Side-chain changes in a minibinder against a RelE/ParE family toxin

The binder covered a patch of β-strands on its target, together with the neighboring loops and the edge of a helix. This surface mixed hydrophobic side chains and glycines with polar and charged groups. The target was a type II toxin-antitoxin system toxin of the RelE/ParE family from Actinomycetes, and the binder was an 87-residue miniprotein. All structures were computed, and the effects on binding are predictions that no experiment has checked.

Target sequence: MSYKFTLALSALAGMQGLPGDALSALAARVADLTEEPWDAELIRPDRRDLRQTTFGGYGVVHFVVDDEAEAITITKVLWAG

Starting binder sequence: MSKVERARRFGEENAGKNFGVEKAFVDRDGNVVLVVLAESEEAAREVLRKIGISPSDKDVRVFPAEPEAPPGRPWDWYIIVPKEPSR

Each design carried one mutation in the binder and was compared with the parent, meaning the best design up to that point.

The first design, A65G, was computed to be unfavorable. The binder's A65 lay in a loop and made a backbone hydrogen bond to the target's K76. Glycine kept that bond, but the nearby binder residue P67 lost its contact with the target's L78. Glycine allows more backbone conformations than alanine, so the loop may have been held less firmly in place.

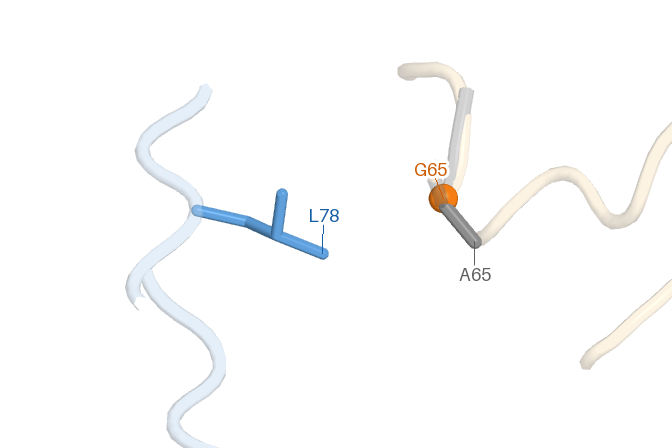
A65G near the target's L78, with the old side chain in gray, the new one in orange and the target in blue. Each close-up shows one of several predicted models, with close polar atoms joined by dashes; a bond that most other predictions lack is treated as absent in the text.

K23Q, in the binder's first strand, had essentially no predicted effect. Lysine had formed a salt bridge with the target's E41 and rested against L42. Glutamine instead made hydrogen bonds to the target's Q52 and the backbone of L42. One set of polar interactions apparently compensated for the other, and the parent was retained.

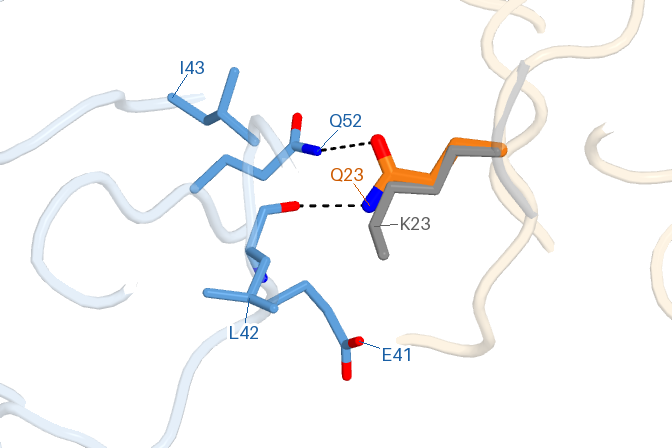
K23Q with the target's E41, L42, I43 and Q52.

For F25Q, on the same strand, the predicted effect was strongly negative. The phenylalanine ring had lain against the target's E41 and Q52, whereas glutamine contacted E41 alone. The binder's Y78 gained a contact with Q52, without making up the loss. Even polar side chains have carbon stems that a ring can cover, and a narrow, flexible glutamine probably covered them poorly.

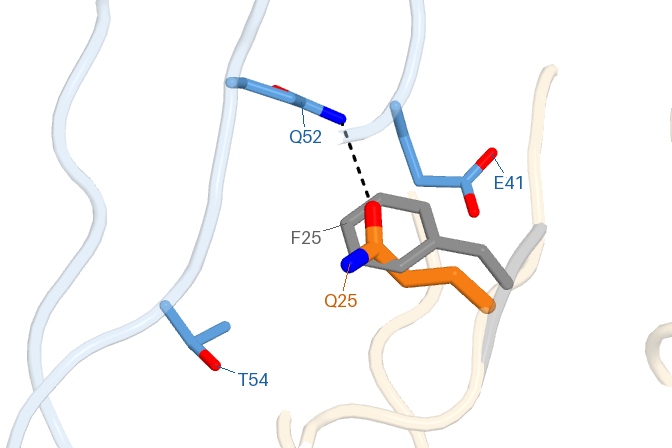
F25Q beside the target's E41, Q52 and T54.

I80Y, in the binder's fourth strand, was computed to be neutral. Isoleucine had only grazed the target's G57 and V60. Tyrosine pressed against G57 and Y58 and made a hydrogen bond to the G57 backbone, but the binder's R61 lost its hydrogen bond to Y58. The gain and the loss may have canceled, and isoleucine stayed.

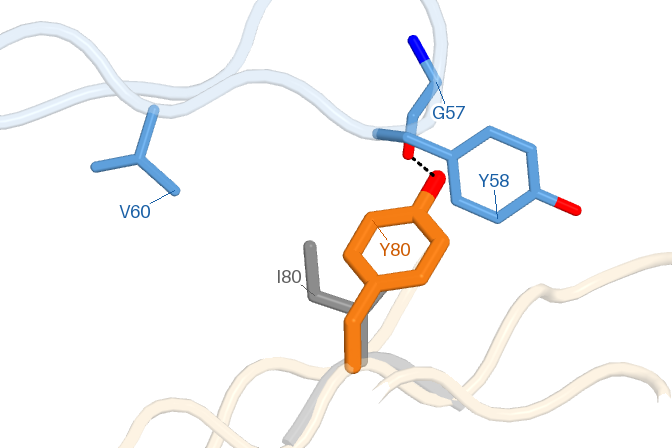
I80Y with the target's G57, Y58 and V60.

The predicted effect of P64T was positive. This position in the binder's third strand made only marginal contact with the target's L78, both before and after, so the contacts did not explain the gain. Threonine generally suits β-strands and has the backbone NH that proline lacks, which may have helped the binder's own structure. This design became the parent.

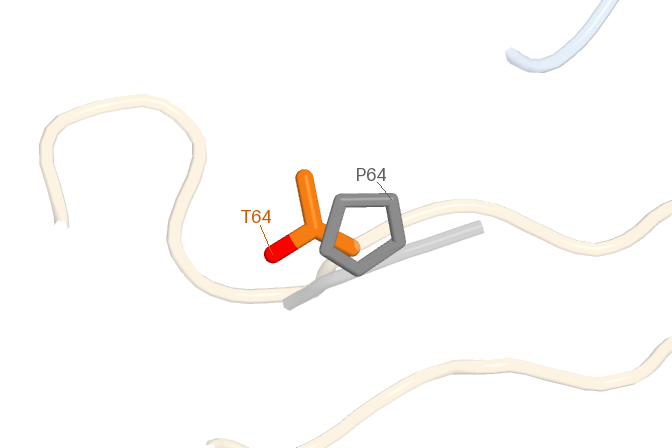
P64T, with no target residue close enough to be drawn.

D27Y was computed to be strongly unfavorable. The binder's D27, in the first strand, had sat against the target's T54 and made a hydrogen bond to it. Tyrosine remained against T54 and formed hydrogen bonds to its backbone and to the target's R29 and T53. Elsewhere, the binder's N31 and R61 gained hydrogen bonds to the target backbone at G57 and A80, respectively, while its R28 lost packing with the target's R29. The added bonds gave no hint of the penalty. A short, acidic side chain may simply have fitted this spot better than a bulky ring.

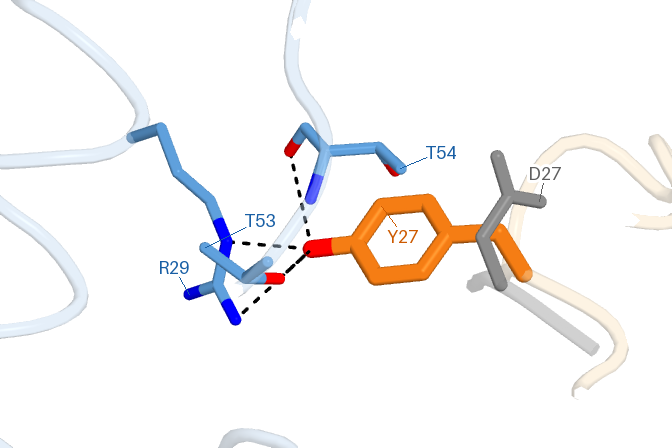
D27Y among the target's R29, T53 and T54.

N31L, in the binder's second strand, had a large negative predicted effect. Asparagine had scarcely reached the target's G57, and leucine made fuller contact with it, so the contacts alone did not account for the result. One possibility is that a hydrophobic group was a poor replacement for an amide beside the polar backbone of a target loop.

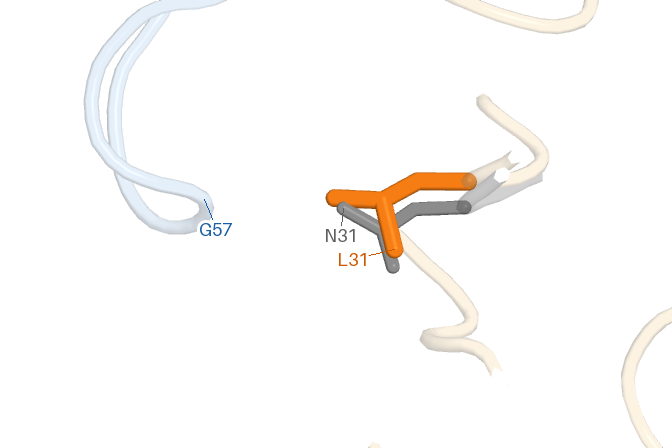
N31L next to the target's G57.

With R28P, the prediction hardly changed. The binder's R28, in a loop, had leaned on the target's R29, bringing like charges together. Proline kept the contact without the charge, and the binder's D29 gained a salt bridge to the target's R29. This seemingly better charge arrangement brought no net advantage, and arginine was retained.

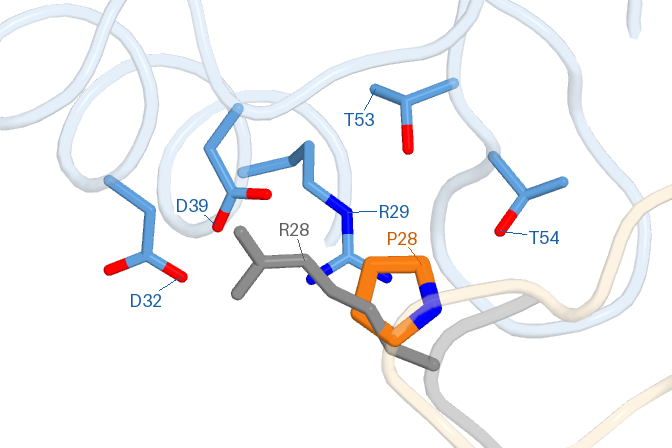
R28P with the target's R29, D32, D39, T53 and T54.

F25W was computed to be favorable. Tryptophan lay against the target's E41 and Q52, just as phenylalanine had, so the gain probably came from a broader ring covering the same partners more fully. Together with the glutamine result, this suggested that the position rewarded a large aromatic surface. The design, containing P64T and F25W, became the parent.

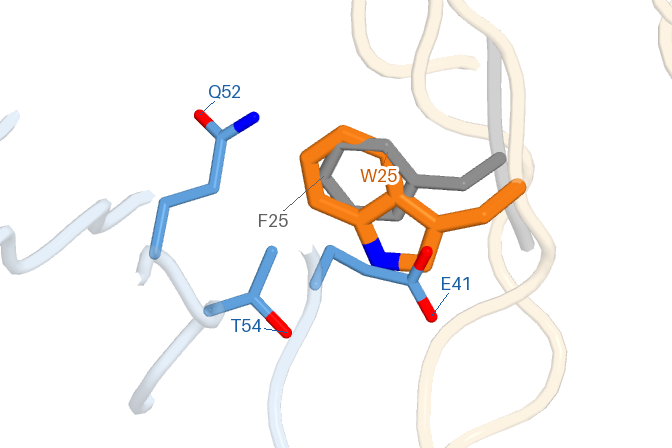
F25W beside the target's E41, Q52 and T54.

For A65E, the predicted effect was negative. Glutamate formed a salt bridge with the target's K76 and contacted both K76 and L78, but the backbone hydrogen bond made by alanine disappeared. The binder's E66 also lost its own salt bridge to K76, and P67 came away from L78, although the binder's Y78 gained contact with the target's Q52. The new ion pair thus appeared to replace an existing one while disturbing the loop.

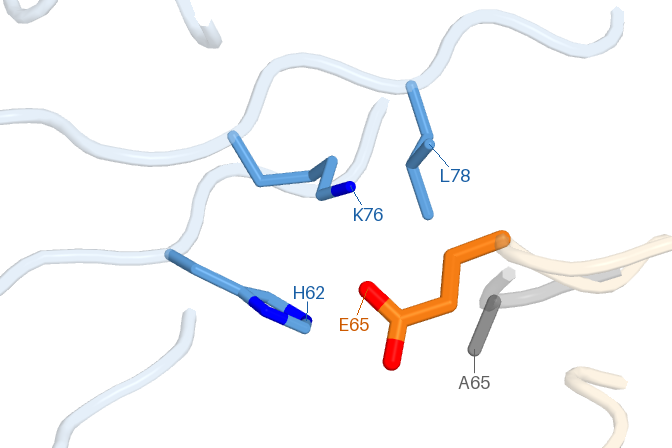
A65E with the target's H62, K76 and L78.

I80L was computed to be unfavorable. In this parent, the binder's I80 rested against the target's Y58. Leucine gave up that contact and merely brushed T54 and G57, while the binder's Y78 gained contact with the target's Q52. Leucine is the same size as isoleucine but branches farther from the backbone, and that shape may have missed a surface that both isoleucine and tyrosine could reach.

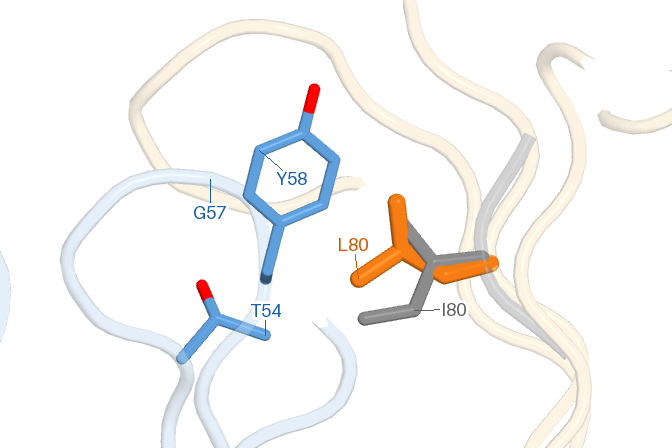
I80L near the target's T54, G57 and Y58.

R28P was then tested in the parent containing F25W, where its predicted effect was negative. As before, proline stayed against the target's R29, and the binder's D29 gained a salt bridge to that arginine. In this parent, however, the binder's R28 had also formed a salt bridge with the target's D32, which was absent from the parent in the earlier comparison. Losing it could explain why the same mutation now carried a cost.

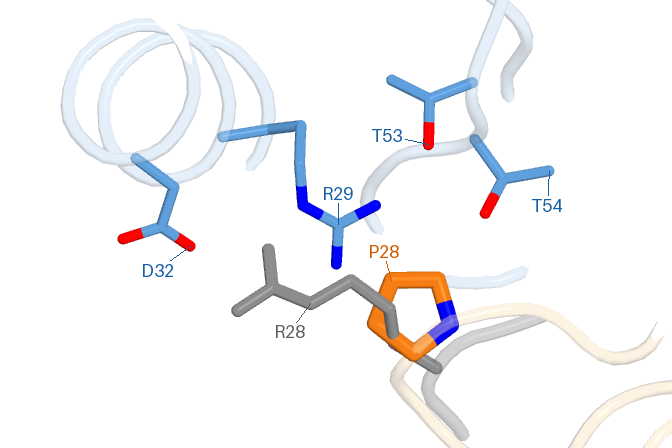
R28P with the target's R29, D32, T53 and T54.

W75R, in the binder's fourth strand, was computed to be favorable. Neither side chain made a lasting contact with the target, but the interface shifted elsewhere. The binder's F63 gained contacts with the target's G59 and W79, and R61 gained a hydrogen bond to the backbone of the target's G57. In exchange, the binder's R61, E66 and Y78 lost their interactions with the target's A80, K76 and L78, respectively. The benefit was presumably indirect, perhaps through a small change in how the binder was seated. W75R joined P64T and F25W in the new parent.

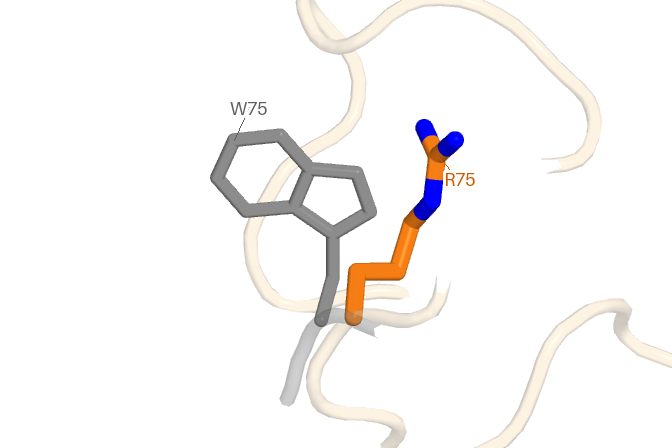
W75R, with no target residue near enough to be shown.

E68A made no appreciable difference to the prediction. The binder's E68, in a loop, had formed a salt bridge with the target's K76 in this parent, and alanine made no persistent contact. Surface ion pairs compete with water and often contribute little, which may have been the case here. The parent was kept.

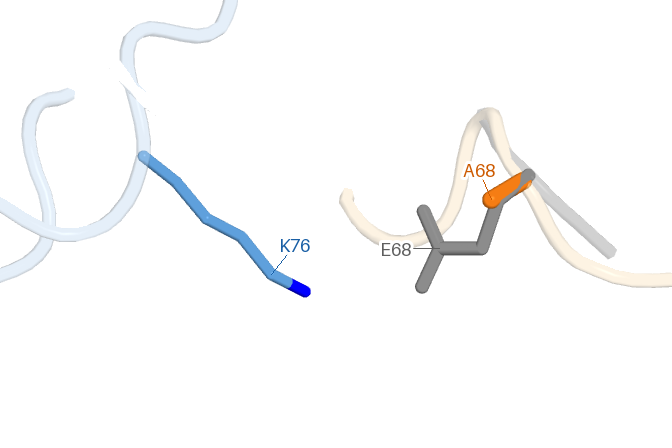
E68A near the target's K76.

The predicted effect of Y78I was strongly negative. From the fourth strand, the binder's Y78 had made hydrogen bonds to the target's Q52 and H62 while lying against V60. Isoleucine kept only the V60 contact. The binder's R61 and F63 also lost the interactions gained with W75R, and new contacts from its R61 and I80 to the target's A80 and Y58 did not compensate. Tyrosine probably suited this site because it offered a ring to the hydrophobic residue and a hydroxyl to the polar ones.

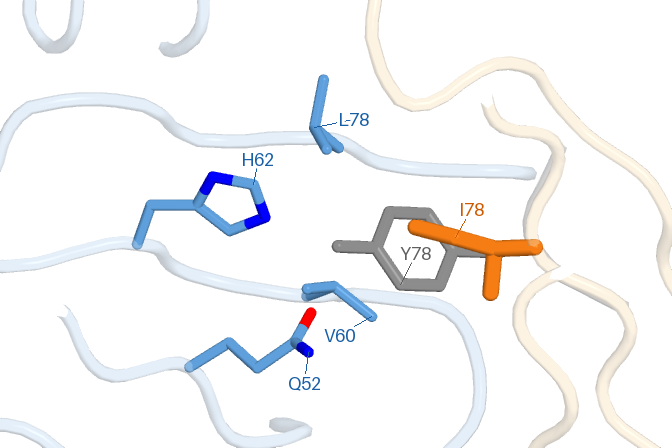
Y78I with the target's Q52, V60, H62 and L78.

R61I, in the binder's third strand, was computed to be unfavorable. Arginine had lain along the target's Y58 and made a hydrogen bond to the backbone of G57. Isoleucine preserved the Y58 contact but had no side-chain donor for the bond, and the binder's I80 lost contact with the target's G59. The position seemed to benefit from both the long carbon stem and the polar tip of arginine.

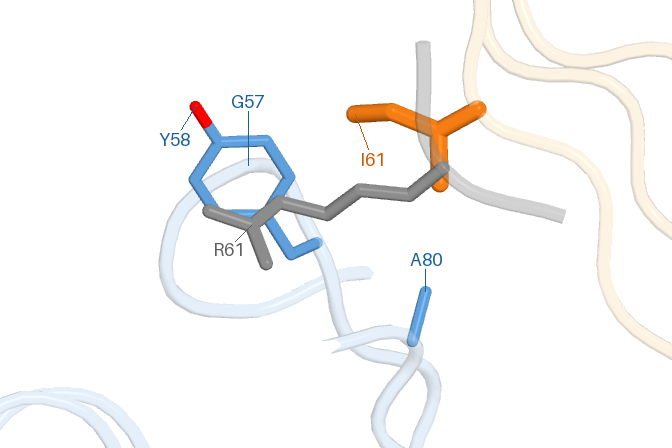
R61I beside the target's G57, Y58 and A80.

A65L had a negative predicted effect. Leucine reached the target's H62, K76 and L78, but the backbone hydrogen bond to K76 was lost. The binder's K23 gained contact with the target's L42, its R61 moved from the target's G57 to A80, and its F63 lost contact with the target's G59 and W79. Taken together, the substitutions at position 65 suggested that alanine was small enough to let the backbone approach K76, yet restrained the loop more than glycine did.

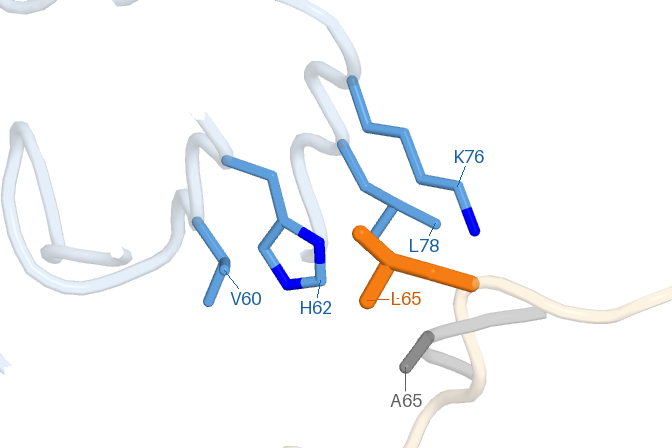
A65L with the target's V60, H62, K76 and L78.

R87P was computed to be neutral. Neither arginine nor proline at the binder's C-terminus made a sustained contact with the target, consistent with a position outside the interface. The mutation was not carried forward.

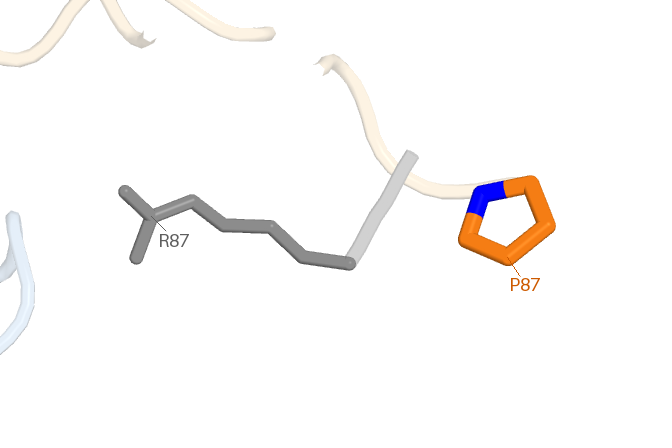
R87P, with the old binder superimposed on the new pose and no target residue close enough to be drawn.

The best design overall carried F25W, P64T and W75R. It was computed to be far more favorable than the starting binder, and its interface was predicted with confidence.

Final binder sequence: MSKVERARRFGEENAGKNFGVEKAWVDRDGNVVLVVLAESEEAAREVLRKIGISPSDKDVRVFTAEPEAPPGRPRDWYIIVPKEPSR

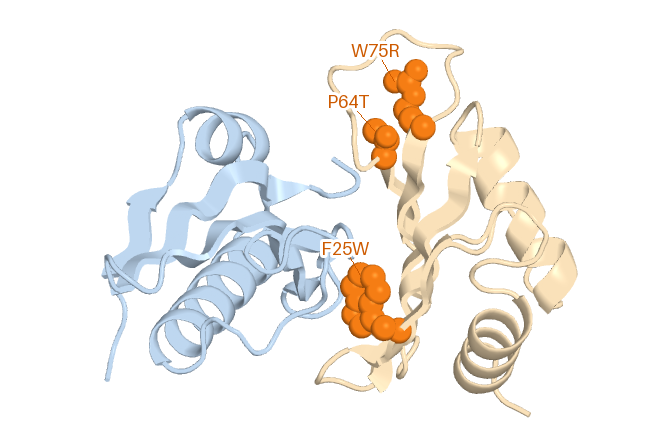
The whole final complex, with the target in pale blue, the binder in pale orange and the side chains that differ from the start as orange spheres.

For this target, the predictions favored a large aromatic side chain at binder position 25, covering the target's E41 and Q52, and a tyrosine at binder position 78, bonding to the target's Q52 and H62 beside V60. They favored arginine at binder position 61, against the target's G57 and Y58, and alanine at binder position 65, where the backbone met the target's K76. The binder's F63 lay against the target's G59, V60, L78, W79 and A80, although no substitution tested its importance. Threonine at binder position 64 and arginine at 75 were preferred despite making little or no direct contact.

The predictions also favored keeping the binder's short, polar D27 and N31, its R28 where it could pair with the target's D32, and isoleucine over leucine at its position 80. The salt bridges from the binder's K23 and E68 appeared dispensable. The binder changes to avoid were removing the ring at 25 or 78, placing a bulky ring at 27, putting an aliphatic side chain at 31 or 61, and either enlarging or removing the side chain at 65, even when the change added new contacts.